Redesigning a Minibinder Against a CRM Domain-Containing Protein

The target is a CRM domain-containing protein from Betaproteobacteria.

Target sequence: MTRVLSPALRRDLKARAHGLEPVAWIGDSGLSDALIAEVERALAAHELIKVRAASLGREARETAMAEICERCAAQPVQRIGKVLVIYRKKPEPKKAGPR

Starting binder sequence: MSAAARRRRRREEEGEEELSDTAEEFDDALERGELRSPSILRRLMRRLRRAAEMAGLDYEYYKYELYRRLAAA

Predicted structure:
Amino acid sequence: MTRVLSPALRRDLKARAHGLEPVAWIGDSGLSDALIAEVERALAAHELIKVRAASLGREARETAMAEICERCAAQPVQRIGKVLVIYRKKPEPKKAGPR
Amino acid sequence: MSAAARRRRRREEEGEEELSDTAEEFDDALERGELRSPSILRRLMRRLRRAAEMAGLDYEYYKYELYRRLAAA
Repeated sequence: MTRVLSPALRRDLKARAHGLEPVAWIGDSGLSDALIAEVERALAAHELIKVRAASLGREARETAMAEICERCAAQPVQRIGKVLVIYRKKPEPKKAGPR
Repeated sequence: MSAAARRRRRREEEGEEELSDTAEEFDDALERGELRSPSILRRLMRRLRRAAEMAGLDYEYYKYELYRRLAAA
């Protein structure tokens, strides 16, 4: 299910996240199915993304982080105030042998 | 692990927590229009710098991120 990032990988992801712009916004309604679908698409495309949760209170943001990661099979990397940084490695094709 | 290495790790963890707390206060102040005050902004950015240094993180990247939020508001 949800994998735990090693400390070394987590540190690398924090460095890689600098300069990224948020790709999704959590509204006052919280985690809608539409939002989850957007996060899924972003993770599939980029693996490492930022989600802005400015409309949520602190406890709700922590709950939202955990729920997004659970529903999207992603791992938390860092919180930068009201911005959540999450990661999901894309599935790599398994080679069956020479084509 | 040496006692010095354990103290360094704890300090870095405290710094990262303080950095996140400072960024949250920045976002709260932004939402309330308080960052129009130069003194509030300067205080928060000084705290951010100290927190980033304590955590071993690059202050300039976190400063840039928060300033982008300010510019977009």

Every structure and outcome described here is a computed prediction, and no binding has been measured.

The first variant, Asp28Tyr + Glu31Leu, gives a large predicted loss against the starting design. Both original residues lie in the binder's first helix and form salt bridges with target Lys82. Tyrosine and leucine cannot supply that charge pairing, which may be why the variant finds no reliable position on the target. The starting design remains the current lead.

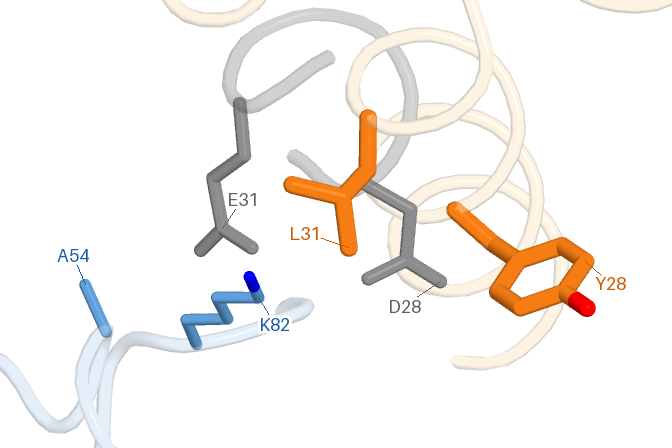
Asp28Tyr + Glu31Leu beside target Ala54 and Lys82, with old side chains in gray, new ones in orange and target residues in blue. Only one of the repeated predictions is pictured each time, with dashes for its possible hydrogen bonds; the text goes by what most predictions agree on, which may be fewer bonds.

Asp28Glu + Glu65Ser underperforms in silico. The first replacement lengthens the acid facing target Lys82. The second, in helix 3, removes a glutamate that pairs with target Lys50 and rests against Ile80. The modelled complex is too uncertain to show which change matters.

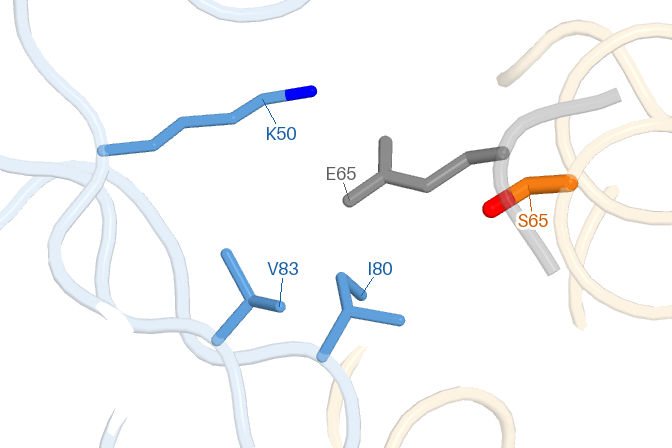
Glu65Ser with target Lys50, Ile80 and Val83.

With Asp21Glu + Arg69Lys, the result is a predicted loss. In the current lead, Asp21 of helix 1 pairs with target Arg58. Binder Arg69, in helix 3, hydrogen-bonds to the target backbone at Ile80 and contacts Val83, though it lies near the like charge of target Arg52. The variant has no dependable placement despite keeping both charges, suggesting that side-chain shape also counts.

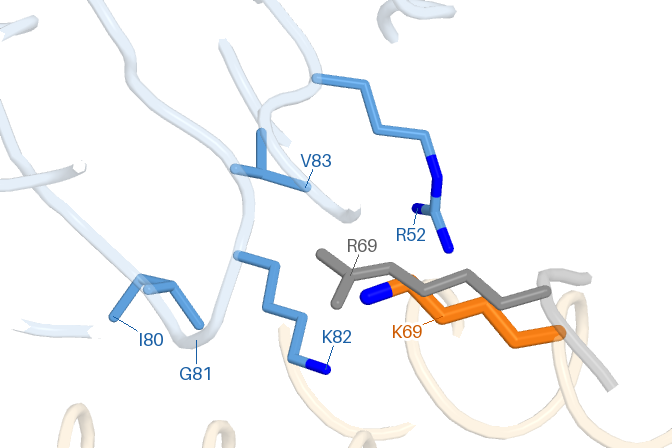
Arg69Lys with target Arg52, Ile80 and Val83.

Ala23Val + Leu57Glu outperforms the starting design in silico and becomes the current lead. In helix 1, Ala23 touches target Ile80, whereas the larger valine also reaches Gly81. Loop residue Leu57 only grazes target Gln78, but glutamate there forms a salt bridge with target Lys14. Binder Leu19 and Ser20 now lean on target Ile80, and Ser20 adds a hydrogen bond to the Gly81 backbone. In exchange, binder Asp27 loses its hold on target Lys82, and binder Tyr62 its packing against Gln78. Closer packing and the new charge pair are both plausible sources of the gain.

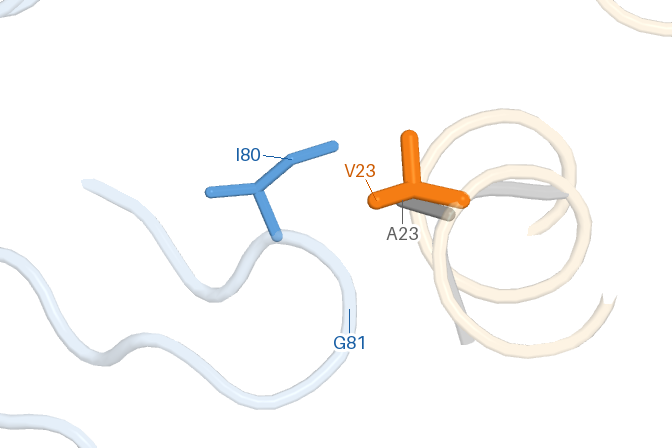
Ala23Val with target Ile80 and Gly81.

Ser20Asn + Asp27Glu, both in helix 1, brings a predicted loss. Binder Ser20 sits against target Ile80 and hydrogen-bonds to the backbone on either side, at Arg79 and Gly81. Asparagine keeps a bond to Gly81 and touches Arg79, but gives up the rest, including a main-chain bond with Gly81. Binder Glu27 reaches target Lys82, where aspartate merely brushes target Arg52. Since position 27 gains contacts, the disturbance at position 20 is the likelier cause.

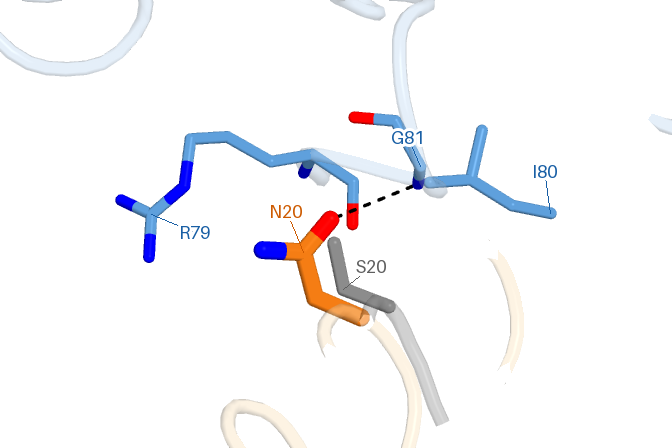
Ser20Asn with target Arg79, Ile80 and Gly81.

Glu18Leu + Ser20Asn underperforms by a wide margin in silico, and its binding mode is unresolved. Binder Glu18, in helix 1, has no lasting contact with the target. Suspicion therefore falls again on losing the small serine that fits against the target backbone, although an indirect effect of the leucine cannot be excluded.

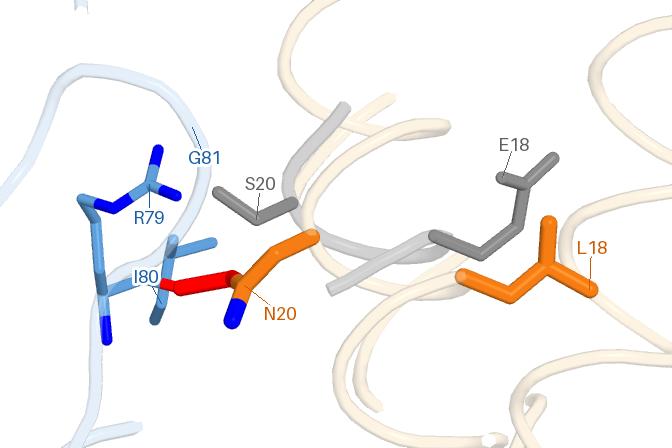
Glu18Leu + Ser20Asn with target Arg79, Ile80 and Gly81.

In helix 3, Tyr61Leu + Glu65Ser yields a predicted gain and is carried forward. Tyr61 lies against target His18, while leucine contacts both His18 and Ala15. Binder Glu65 has no stable partner by this stage, and serine supplies a hydrogen bond to His18. Binder Tyr62 and Arg68 also pick up contacts with that histidine, as Leu19 leaves target Ile80. The smaller side chains may together let helix 3 settle against the target helix. Glu65Ser appeared earlier in a losing pair, so its value may depend on its surroundings.

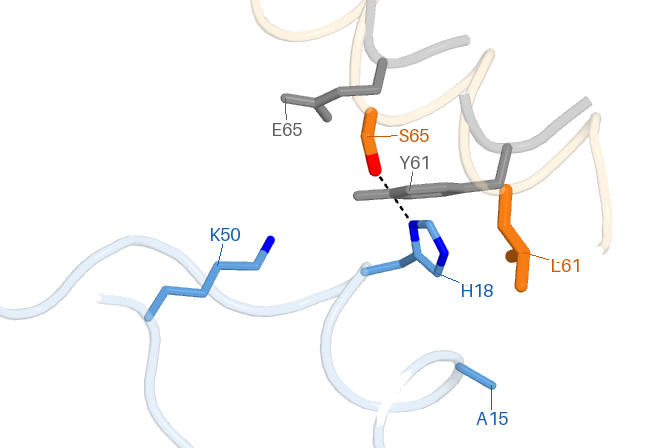
Tyr61Leu + Glu65Ser with target Ala15, His18 and Lys50.

The variant Asp27Glu + Leu41Arg outperforms the current lead in silico and takes its place. Asp27 hardly reaches target Arg52 and Lys82. Longer by a methylene group, glutamate forms a salt bridge with Arg52, lies against target Gly81 and Lys82, and hydrogen-bonds to the Lys82 backbone. Binder position 41, in helix 2, makes no persistent target contact before or after. The contacts point to Glu27, though a contribution from Arg41 remains possible.

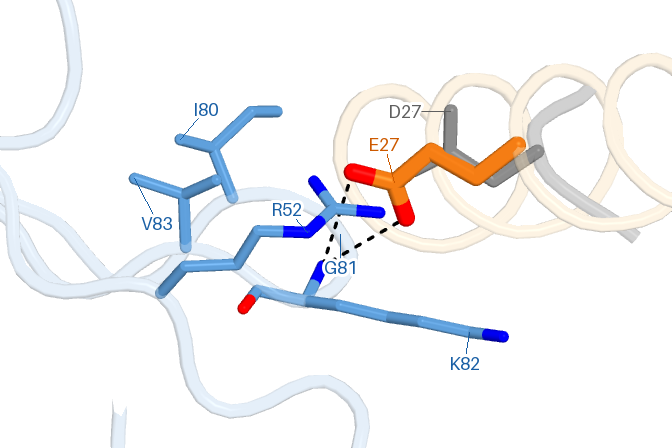
Asp27Glu with target Arg52, Gly81 and Lys82.

For Glu24Asp + Glu27Arg, the predicted loss is large. Glu24, in helix 1, pairs with target Arg58 and Arg61 and touches Lys82. The variant shortens this acid and puts a positive charge at the position facing target Arg52. No well-defined complex emerges, plausibly because of reduced reach, repulsion or both.

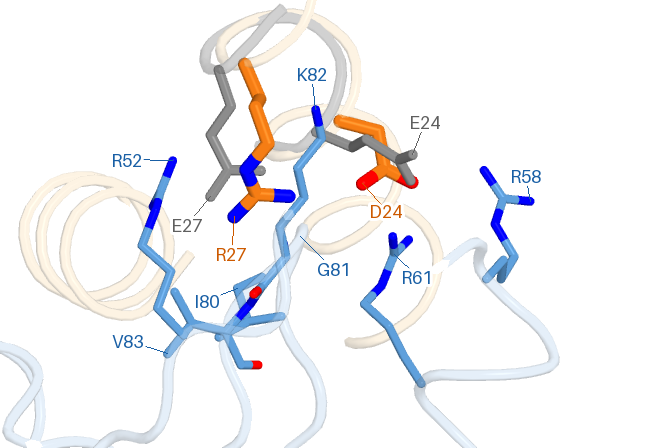
Glu24Asp + Glu27Arg overlaid on the current lead's pose, with target Arg52, Arg58, Arg61 and Lys82.

Val23Ile + Leu61Asp underperforms heavily in silico. Isoleucine keeps valine's contacts with target Ile80 and Gly81, and aspartate still touches target His18, though without leucine's main-chain hydrogen bond. Binder Glu24 replaces Glu27 against Gly81, and binder Arg68 loses its salt bridge with target Glu21. A charge at a site suited to nonpolar packing, or extra bulk at position 23, could be shifting the helices.

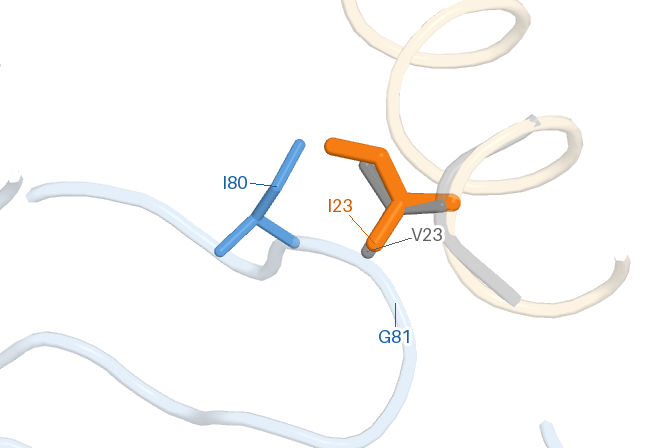
Val23Ile with target Ile80 and Gly81.

Leu61Tyr + Arg68Lys produces a large predicted loss. The restored tyrosine still contacts target His18 and hydrogen-bonds to its backbone. Lysine, however, does not maintain the salt bridge that binder Arg68 makes with target Glu21. Arginine's longer reach may be needed here, although the bulkier residue at position 61 could share the blame.

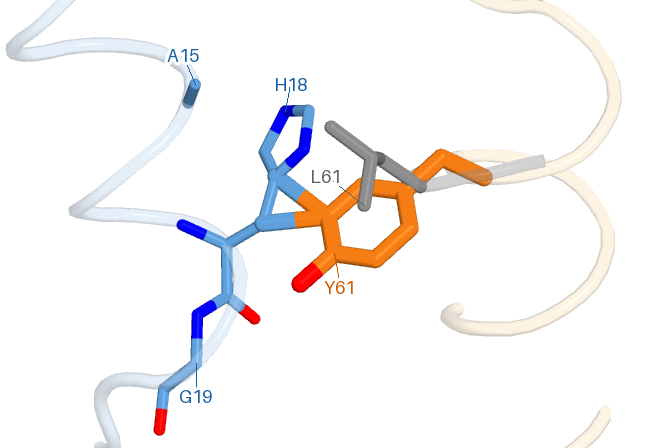
Leu61Tyr with target Ala15, His18 and Gly19.

Glu27Trp + Leu61His greatly underperforms in silico and cannot be placed on the target with any certainty. Tryptophan puts a large neutral ring where glutamate pairs with target Arg52, and histidine puts a polar ring where leucine meets target His18. Either could disrupt the interface.

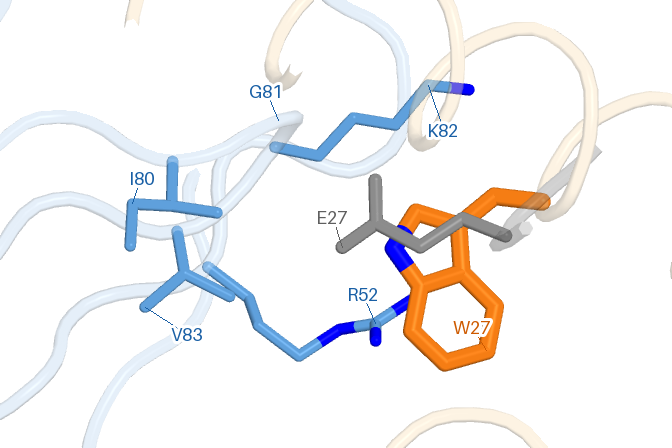
Glu27Trp with target Arg52, Gly81 and Lys82.

Earlier in helix 1, Glu16Tyr + Glu17Trp leads to a large predicted loss. Glu16 forms salt bridges with target Arg10 and Lys14, and Glu17 with target Arg79. The tyrosine only skims target residues Gln78 to Ile80, while the tryptophan rests on target Arg58. The main-chain bond from binder Ser20 to target Gly81 also disappears, as does the pairing of binder Arg68 with target Glu21. Aromatic bulk seems a poor substitute for negative charge along this basic surface.

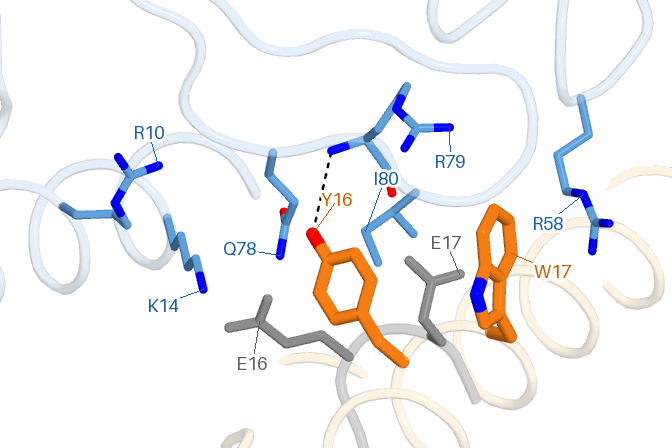
Glu16Tyr + Glu17Trp with target Arg10, Lys14, Arg58 and Arg79.

Glu27Arg + Leu61Glu underperforms severely in silico, leaving no trustworthy view of the new contacts. Arginine at position 27 would be expected to repel target Arg52, while glutamate at 61 makes a nonpolar contact with target His18 a charged one. Both readings agree with earlier variants, but neither replacement is tested alone.

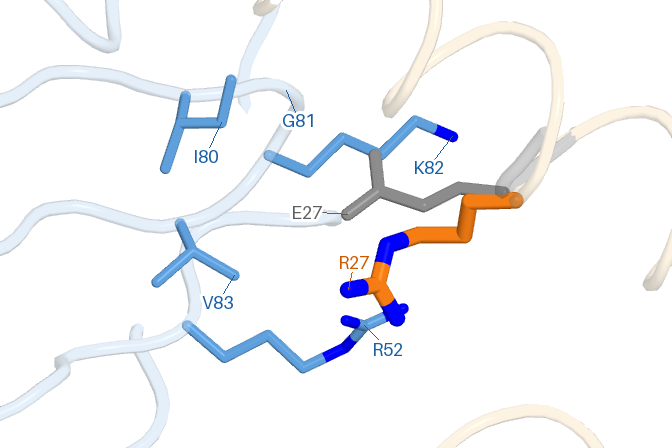
Glu27Arg overlaid on the current lead's pose, with target Arg52, Gly81 and Lys82.

The pair Leu61Tyr + Ser65Tyr registers a large predicted loss. Binder Ser65 hydrogen-bonds to the side chain and backbone of target His18, whereas tyrosine there makes only glancing contact with target Arg52. Tyr61 still touches His18, but without a hydrogen bond. Binder Glu27 and Arg68 lose contacts too, suggesting that the rings prevent a close approach of helix 3 and unsettle the wider interface.

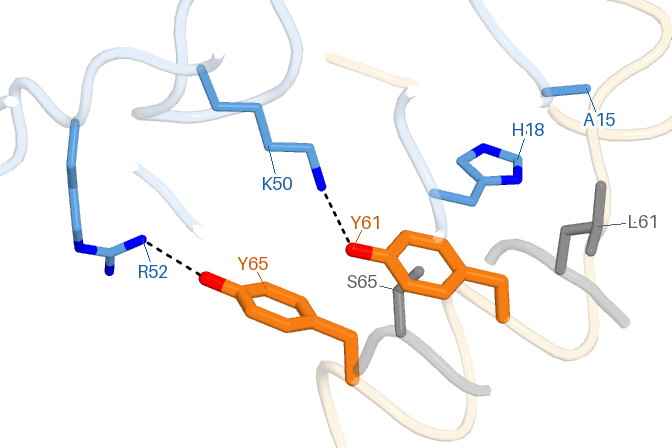
Leu61Tyr + Ser65Tyr with target Ala15, His18 and Arg52.

Asp21Glu + Tyr62Ser underperforms the current lead by a long way in silico. Binder position 21 keeps its salt bridge with target Arg58. Tyr62, in helix 3, spans target His18 and Ile80 and hydrogen-bonds to Gln78, while serine scarcely reaches His18. Losing the ring is the more likely cause, and new contacts from binder Leu19 to Ile80 and from binder Glu57 to Gln78 do not make up for it.

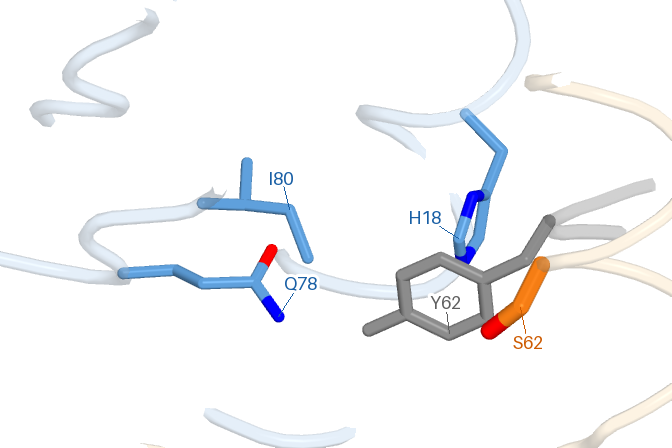
Tyr62Ser with target His18, Gln78 and Ile80.

Asp28Glu + Leu61Ile comes out as a predicted loss. The longer acid touches target Lys82 but no longer forms a salt bridge with it. Isoleucine stays against target His18 but lacks the main-chain hydrogen bond seen with leucine. Both replacements preserve chemical character, so length or branching probably accounts for the difference.

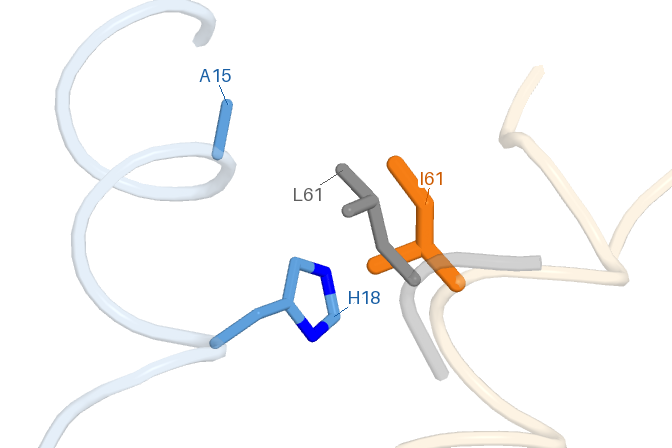
Leu61Ile with target Ala15 and His18.

With Asp28Gln + Glu57Tyr, the predicted loss is large and the binder has no settled orientation. Asp28 pairs with target Lys82 and Glu57 with target Lys14, and both replacements are neutral. The likely cost is weaker charge attraction at separate parts of the interface.

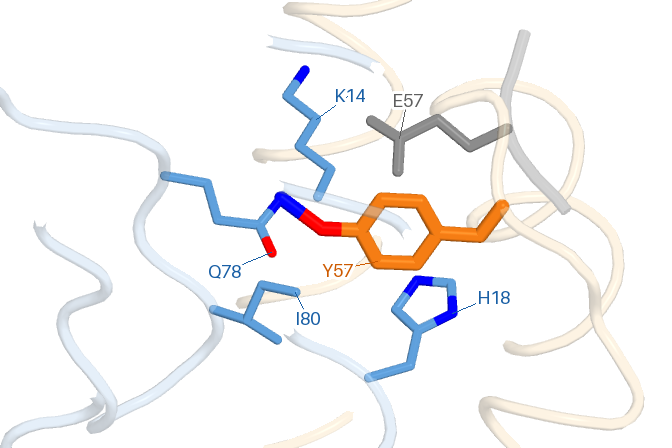
Glu57Tyr with target Lys14, His18, Gln78 and Ile80.

Ser20Val + Arg69Asp underperforms sharply in silico, with no credible arrangement of the complex. An acid at binder position 69 might be expected to relieve repulsion from target Arg52. Valine, however, lacks the hydroxyl with which Ser20 bonds to the target backbone at Arg79 and Gly81. A need for serine would fit the asparagine variants as well, but the effect of Arg69Asp itself remains unknown.

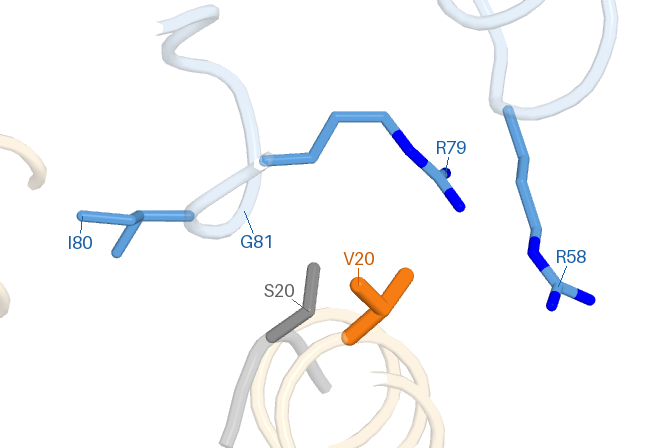
Ser20Val with target Arg79, Ile80 and Gly81.

The best design overall carries Ala23Val + Asp27Glu + Leu41Arg + Leu57Glu + Tyr61Leu + Glu65Ser. It far outperforms the starting design in silico, and its interface is predicted with confidence.

Final binder sequence: MSAAARRRRRREEEGEEELSDTVEEFEDALERGELRSPSIRRRLMRRLRRAAEMAGEDYELYKYSLYRRLAAA

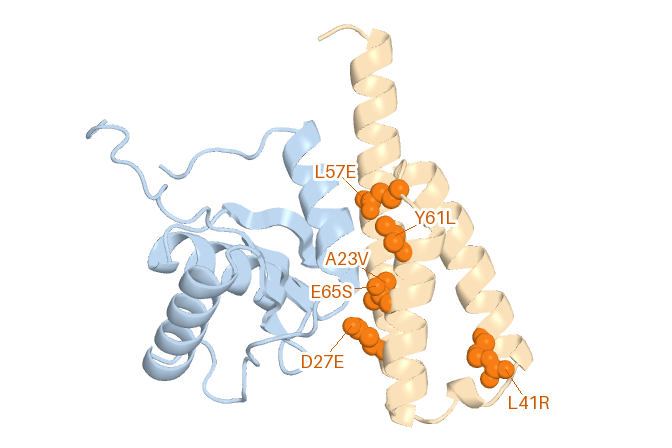
The final complex, with the target in pale blue, the binder in pale orange and side chains that differ from the start as orange spheres.

The predictions favor a binder that meets this target's basic residues with acids. In helix 1, Glu16 pairs with target Arg10 and Lys14, Glu17 with Arg79, Asp21 with Arg58, Glu24 with Arg58 and Arg61, Glu27 with Arg52, and Asp28 with Lys82. Binder Glu57 reaches Lys14 from the loop. Length appears to matter as well as charge, with glutamate preferred at 27 and aspartate at 28.

Among these charges, the predictions favor a close fit. Binder Ser20 offers a small hydroxyl group to the target backbone, and Val23 a compact nonpolar surface to target Ile80 and Gly81. On helix 3, aliphatic Leu61, aromatic Tyr62 and small, polar Ser65 gather around target His18, while binder Arg68 extends to target Glu21.

Because the replacements come in pairs, single-position preferences remain inferences. On that basis, the changes to avoid are neutralizing or reversing the acids of the final interface, replacing Ser20, removing the ring at 62, shortening Arg68, placing a charge at 61, and putting rings at 61 or 65.